Researcher: The target is a HAD-IIIA family hydrolase from Bradyrhizobium: MKPVVFFDRDGVLNEDHGYLFEPGKLQWIEGAREAVKTVNDAGYLAFVVTNQSGVARGFYAEPDVEVLHRGMSDELAKVGARIDAFEYCPHHPNAVVAQYRVACVCRKPGPGMLRMLLGRMPSMSREAF

The starting design is a 63-residue minibinder: QEWRFIPVIVKPPELGDIAPQKVYILLDKDGNPIIVVVSPNASDEEIEETMEQAIKIYERIFQ

Structure prediction before any mutation:
Amino acid sequence: MKPVVFFDRDGVLNEDHGYLFEPGKLQWIEGAREAVKTVNDAGYLAFVVTNQSGVARGFYAEPDVEVLHRGMSDELAKVGARIDAFEYCPHHPNAVVAQYRVACVCRKPGPGMLRMLLGRMPSMSREAF
Amino acid sequence: QEWRFIPVIVKPPELGDIAPQKVYILLDKDGNPIIVVVSPNASDEEIEETMEQAIKIYERIFQ
Repeated sequence: MKPVVFFDRDGVLNEDHGYLFEPGKLQWIEGAREAVKTVNDAGYLAFVVTNQSGVARGFYAEPDVEVLHRGMSDELAKVGARIDAFEYCPHHPNAVVAQYRVACVCRKPGPGMLRMLLGRMPSMSREAF
Repeated sequence: QEWRFIPVIVKPPELGDIAPQKVYILLDKDGNPIIVVVSPNASDEEIEETMEQAIKIYERIFQ
């Protein structure tokens, strides 16, 4: 098994301006591309995990997400960095687009499992960098 | 699969100089670290969803 870094996408790698899908509107967070390079050089796998509810809401399509992710890979390559896998979930239980109105396939078992493993979240110290 | 959560007080050096983020470390049953990076503005629910999504993907790849 290998050590892994999972990056959320919006607000971690790119600025979060809501429903980003157009490559020309991509804005990198300061230091994000260099951080991916550092993760690569340290021998970690680098994954992106993201919920893309804009697909479920009909604002854009899965191919638009995939085009953006390829563009992000191209930009990362310019600094010698790579994401080893992009994983996205286009589904939502309340999806406007019927094919994406699914609660369970690519979504997690539910937030209750993690809270049970960690106890009540308010009692634990958490720090942002 | 059993996961242990470790709150991070100090940014792991593997993350370099990235702008401020929330960082979490999970350990698998063998003690292997999984680092999860989320937005500093992420809610507790968004953090939990991201961490559970990461666990699901990790288990799928490494079983």

Where does it sit?

Modeller: Its second strand pairs with the target backbone at Val4, Phe6 and Asp8. Its helix covers target Phe6, Phe47 and Glu87, while a loop reaches target Ala35 and Tyr44. All structures here are predictions, and effects on binding are computed from their interfaces rather than measured.

Researcher: In that binder loop, Glu14 packs on target Ala42 and Tyr44 and hydrogen-bonds to the tyrosine. What does Glu14 to Leu do?

Modeller: It scores above the start and becomes the current lead. Leucine gives up the hydrogen bond but lies against target Thr38, Val39 and Tyr44. This largely nonpolar patch probably suits a hydrocarbon better than a charge.

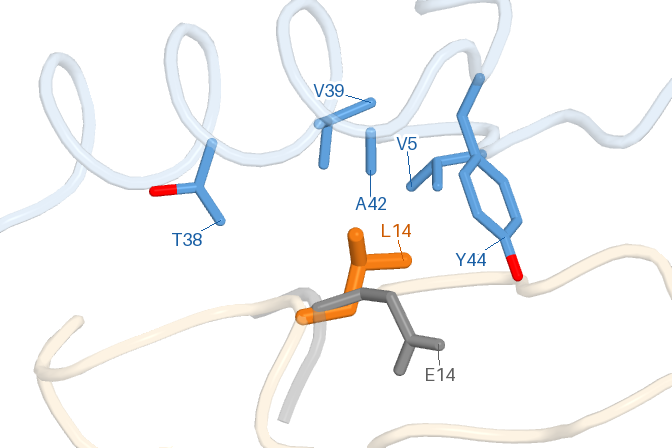
Glu14 to Leu near target Thr38, Val39 and Tyr44, with the old side chain gray, the new one orange and target residues blue. The close-ups each come from a single predicted structure, whose polar contacts are dashed; the text counts only contacts that most of the models share.

Researcher: Binder Phe62, in the helix, rests on target Leu45. And Phe62 to His?

Modeller: The edit is predicted to be harmless, but gains nothing and is not kept. Histidine contacts target Met1 instead, which may offset the lost packing.

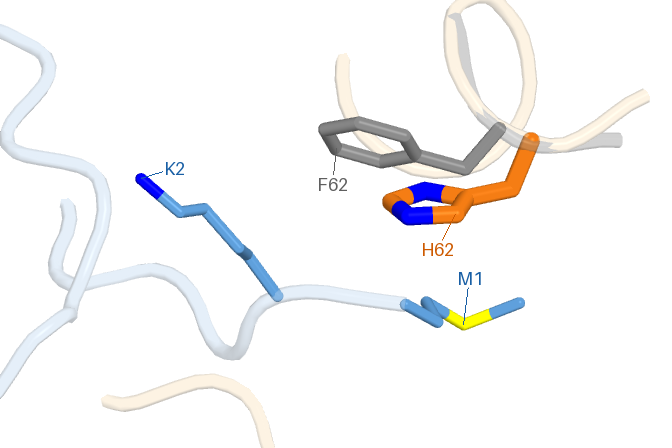
Phe62 to His beside target Met1 and Lys2.

Researcher: Take Ile35 to Tyr, Gln53 to Leu, Ala54 to Ser and Phe62 to Trp. Ile35 pairs with target Val4 and Phe6, and Gln53 hydrogen-bonds to target Asn51. Ala54 meets target Phe6, and Phe62 target Leu45.

Modeller: This mutant scores far below the current lead, with no reliable docking. Larger rings might crowd the interface, but no single edit can be blamed.

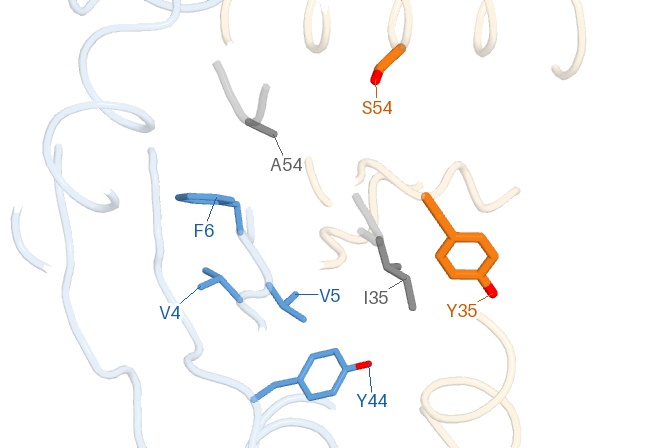
Ile35 to Tyr and Ala54 to Ser, with target Val4, Val5, Phe6 and Tyr44.

Researcher: What about Gln1 to Ser, Val38 to Pro, Glu49 to Gln and Lys56 to Glu? Gln1 grazes target Met1, and Val38 target Asp8 and Val12. Glu49 forms a salt bridge with target Arg107, and Lys56 leans on target Pro109.

Modeller: Predicted affinity decreases sharply, and the binder's placement becomes uncertain. Proline may distort the pairing strand, and glutamine cannot form a salt bridge. Either could contribute.

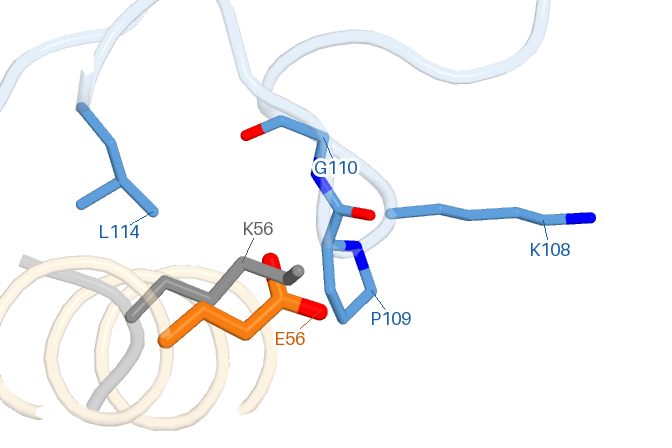
Lys56 to Glu near target Lys108, Pro109 and Gly110.

Researcher: And Gln1 to Glu alone, where the binder's terminus brushes target Met1?

Modeller: It scores level with the current lead, which stays. The glutamate finds no lasting partner, so charge probably matters little here.

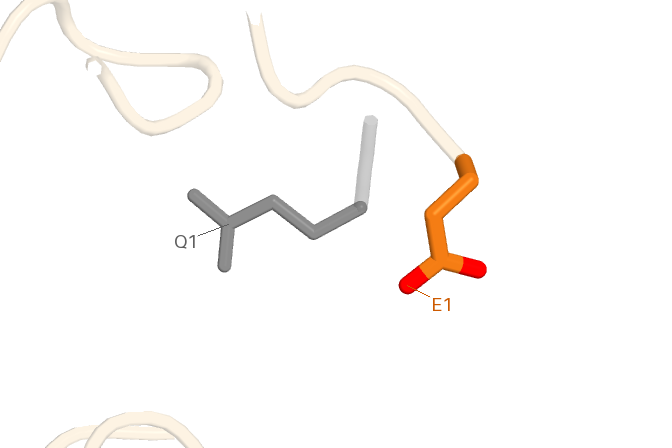
Gln1 to Glu, with no target residue close enough to draw.

Researcher: Suppose we combine Gln1 to Ser, Leu15 to Ile, Val38 to Ala and Ser39 to Pro. Leu15 packs on target Phe7 and Ser39 on target Gly11, while the other two make only glancing contact.

Modeller: The combination is predicted to be harmful. Proline spreads over target Asp8, Gly11 and Val12, but isoleucine leaves Phe7, and binder Gln53 loses its bond to target Asn51. Those losses may outweigh the added packing.

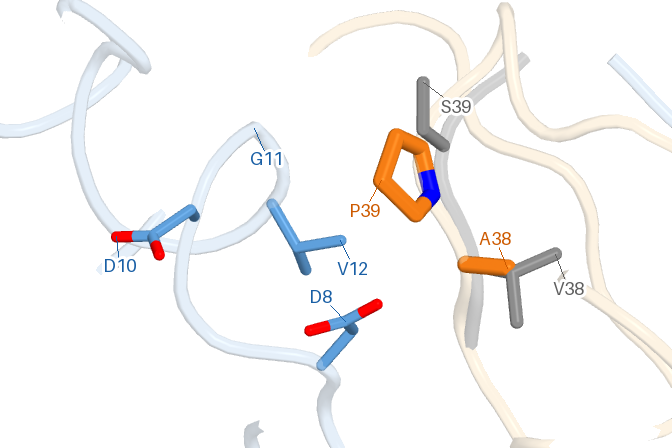
Ser39 to Pro and Val38 to Ala beside target Asp8, Gly11 and Val12.

Researcher: How do Phe5 to Leu and Ala54 to Ser fare? Phe5, in a loop, now has no stable contact, and Ala54 sits on target Phe6.

Modeller: Predicted affinity increases, and both edits enter the current lead. Leucine stays clear of the target and serine still sits on Phe6, so the contacts do not explain the gain. Serine here is evidently compatible with docking, despite the earlier mutant that contained it.

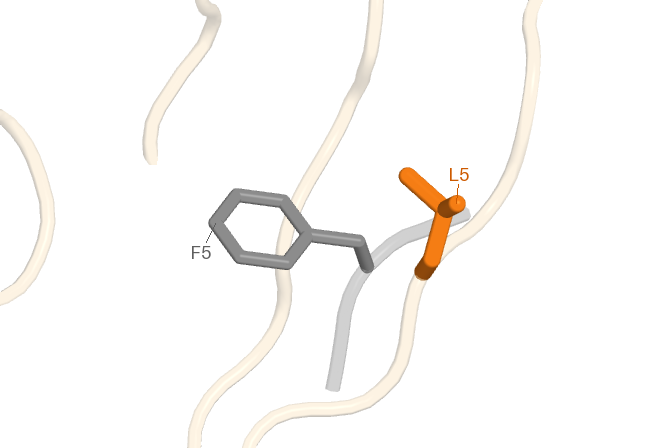
Phe5 to Leu, with no target residue near enough to show.

Researcher: Consider Asp17 to Ala with Gln53 to Glu. Asp17 skims target Glu30 and Gly31. Gln53 packs on target Val49 and Cys106 and hydrogen-bonds to Asn51.

Modeller: The pair scores below the current lead. Glutamate keeps only the Val49 contact, and binder Glu49 loses its salt bridge to target Arg107. A charge may suit this spot less than an amide, though the alanine's effect is not separated.

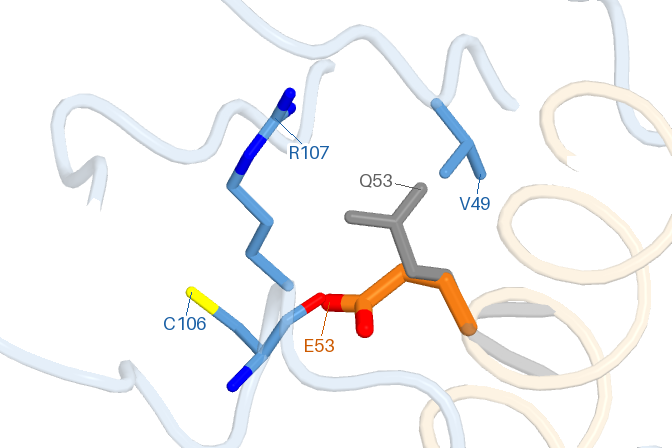
Gln53 to Glu with target Val49, Cys106 and Arg107.

Researcher: What happens with Val38 to Pro and Ile61 to Val? Val38 lightly touches target Asp8 and Val12, and Ile61 packs on target Phe47.

Modeller: They are predicted to be very harmful, leaving no dependable pose. Proline lacks the backbone NH that strands use for pairing, making it a suspect again, but the shorter valine could also cover Phe47 less well.

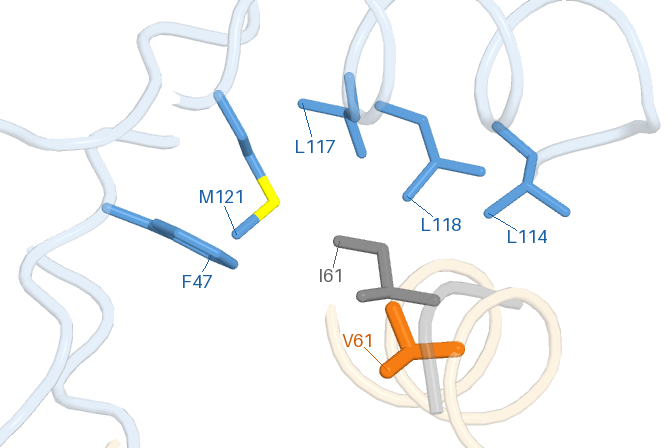
Ile61 to Val near target Phe47, Leu114 and Leu118.

Researcher: In the helix, Lys56 just reaches target Lys108, and Arg60 has no consistent partner at present. What of Lys56 to Pro with Arg60 to Lys?

Modeller: The mutant scores far below the current lead. Proline packs on Lys108, but binder Gln53 leaves target Cys106 and binder Ile57 leaves target Val49. A proline within the helix plausibly bends it and displaces these neighbours.

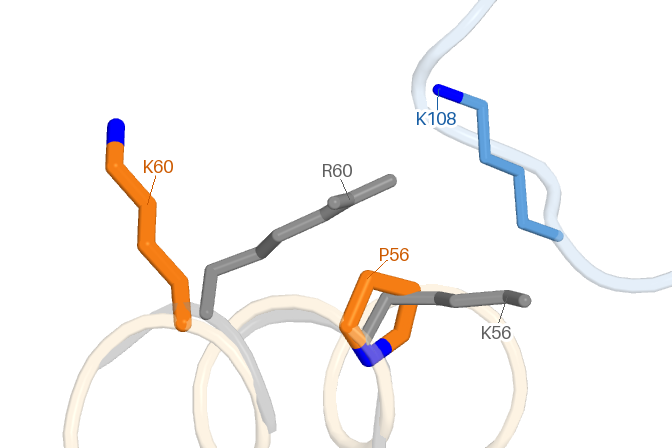
Lys56 to Pro and Arg60 to Lys, with target Lys108.

Researcher: Now take Val8 to Ala, Gln21 to Val, Lys56 to Arg and Ile61 to Arg. The first two are loop residues without regular contacts. Lys56 grazes target Lys108, and Ile61 lies on target Phe47.

Modeller: Together they are predicted to be helpful, and all four join the current lead. Arg56 hydrogen-bonds to the backbone of target Val105 and Cys106. Arg61 keeps the Phe47 packing and adds a salt bridge to target Glu87, while the new loop residues touch only lightly. Arginine's long stem and charged tip seem to suit a nonpolar surface bordered by polar groups, although no edit is isolated.

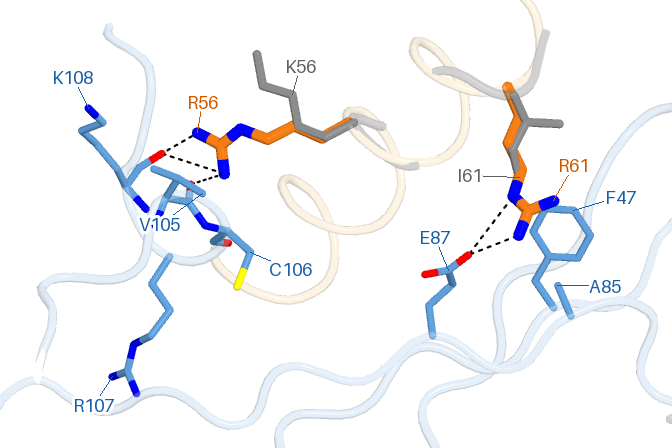
Lys56 to Arg and Ile61 to Arg, with target Phe47, Glu87, Val105 and Cys106.

Researcher: And Leu5 to Met with Glu52 to Met? Leu5 has no lasting contact, and Glu52 brushes target Lys108 and Gly110.

Modeller: Predicted affinity decreases greatly, and no trustworthy complex emerges. Such faint contacts do not account for so large a change.

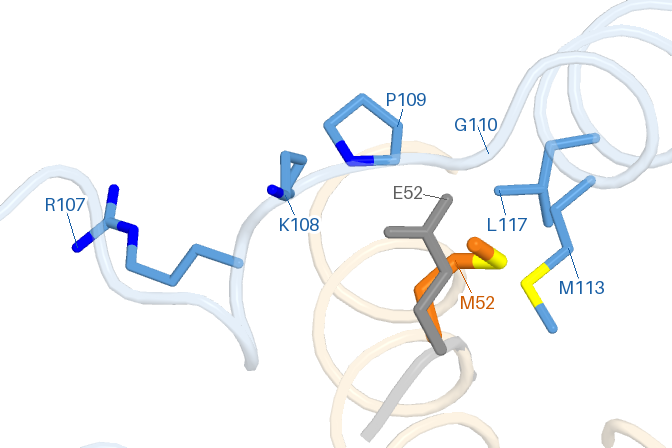
Glu52 to Met near target Arg107, Lys108 and Gly110.

Researcher: What about Gln1 to Leu, Ile35 to Phe, Glu49 to Asp and Gln53 to Met? Gln1 is free, and Ile35 pairs with the target strand and packs on its Val5. Glu49 bridges to target Arg107, and Gln53 meets target Val49 and Cys106.

Modeller: This scores far below the current lead. The pose shifts, and Phe35 loses the strand pairing and lands on target Leu118. Aspartate hardly reaches Arg107, while methionine retains the glutamine's packing. The bulkier ring and shorter acid are the likelier causes.

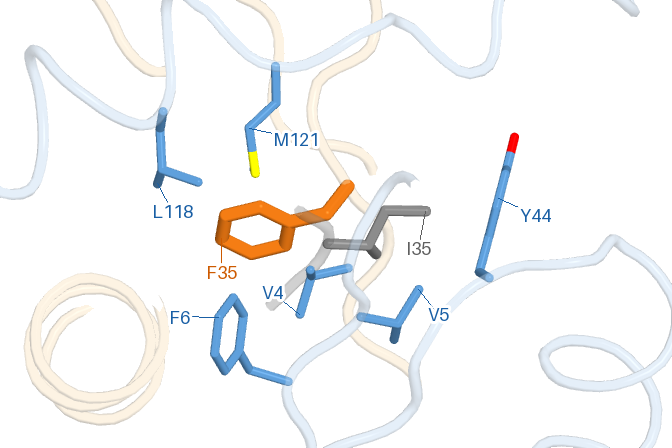
Ile35 to Phe with target Val4, Val5, Phe6 and Leu118.

Researcher: Consider Leu14 to Met, Ile34 to Glu, Glu48 to Pro and Ser54 to Tyr. Leu14 packs on target Val39 and Tyr44, Ile34 and Ser54 both touch target Phe6, and Glu48 skims target Leu114 and Leu118.

Modeller: The set is predicted to be severely harmful, and the docking is unresolved. A charge against Phe6, a large ring replacing a small residue, or a helix proline could each be responsible.

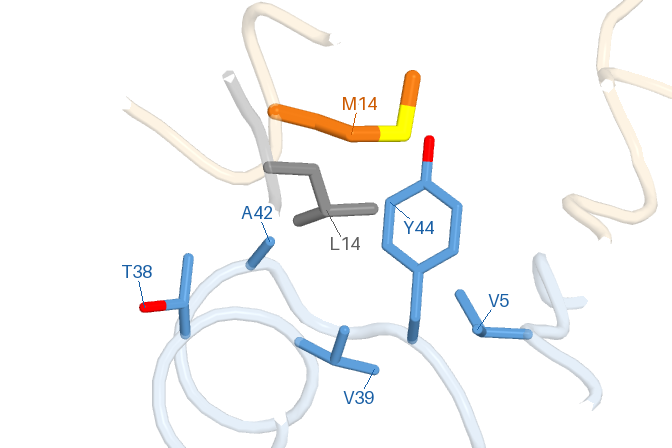
Leu14 to Met beside target Val39, Ala42 and Tyr44.

Researcher: What does Val38 to Ala do alone? The valine only grazes target Asp8 and Val12.

Modeller: Predicted affinity decreases steeply, with no convincing pose. Its target contacts offer little explanation, so valine may support the binder's own strand. The earlier mutant containing this alanine still docked, which suggests that context matters.

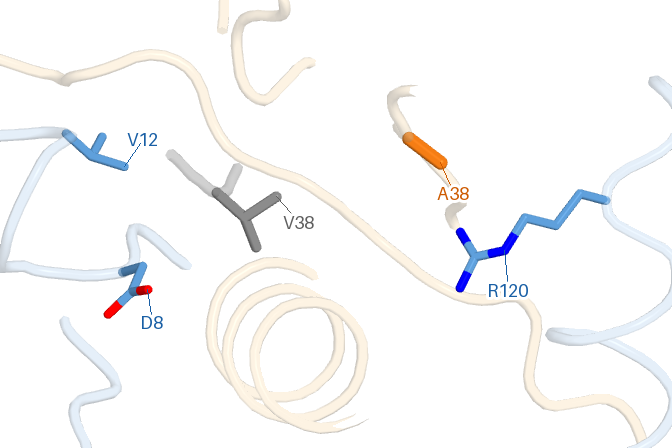
Val38 to Ala near target Asp8, Val12 and Arg120.

Researcher: And Val38 to Leu, at that same lightly touching position?

Modeller: It is predicted to be harmless, and the current lead is unchanged. Leucine makes the same faint contacts, consistent with a need for nonpolar bulk within the binder.

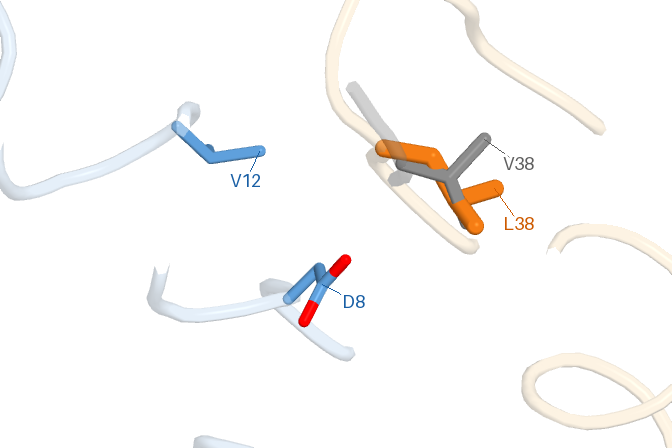
Val38 to Leu beside target Asp8 and Val12.

Researcher: Binder Gly31, in the second strand, has no steady partner on the target. How does Gly31 to His fare?

Modeller: It scores below the current lead. Histidine finds no partner either, so contacts give no reason. The backbone may need glycine's flexibility.

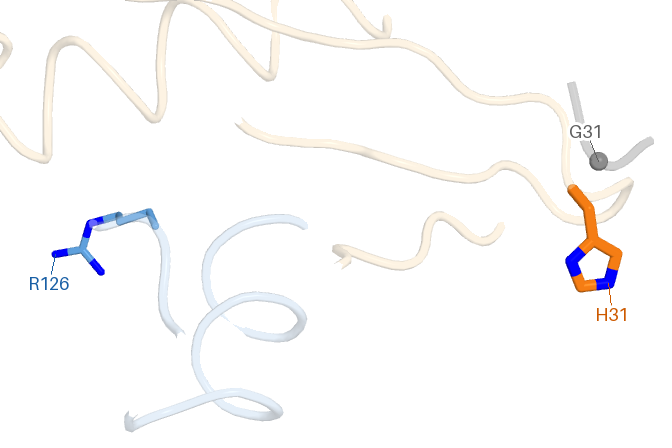
Gly31 to His with target Arg126.

Researcher: Which design is best overall?

Modeller: The one carrying Phe5 to Leu, Val8 to Ala, Glu14 to Leu, Gln21 to Val, Ala54 to Ser, Lys56 to Arg and Ile61 to Arg. It scores far above the start, with a confidently predicted interface: QEWRLIPAIVKPPLLGDIAPVKVYILLDKDGNPIIVVVSPNASDEEIEETMEQSIRIYERRFQ

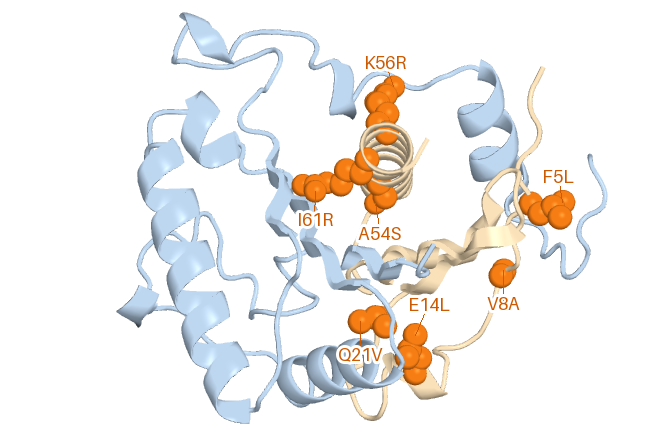
The whole final complex, with the target pale blue, the binder pale orange and side chains that differ from the start as orange spheres.

Researcher: What does this target want from a binder?

Modeller: The predictions favor backbone pairing from binder Ile35 and Val37 to target Val4, Phe6 and Asp8. Around target Phe6, they favor nonpolar Ile34 and Ile57, aromatic Tyr58 and a small residue at binder position 54. Binder Leu14 suits target Val39 and Tyr44, and Leu15 covers target Phe7.

Along the binder helix, the favored pattern has Glu49 reaching target Arg107, an uncharged residue at 53, Arg56 bonding to the target backbone, and Arg60 and Arg61 meeting target Glu87. Several of these preferences rest on combined edits.

The predictions argue against prolines within the binder's pairing strand or helix, aromatic rings at its position 35, shrinking its Val38 and putting histidine at its Gly31. Even residues that scarcely meet the target can matter.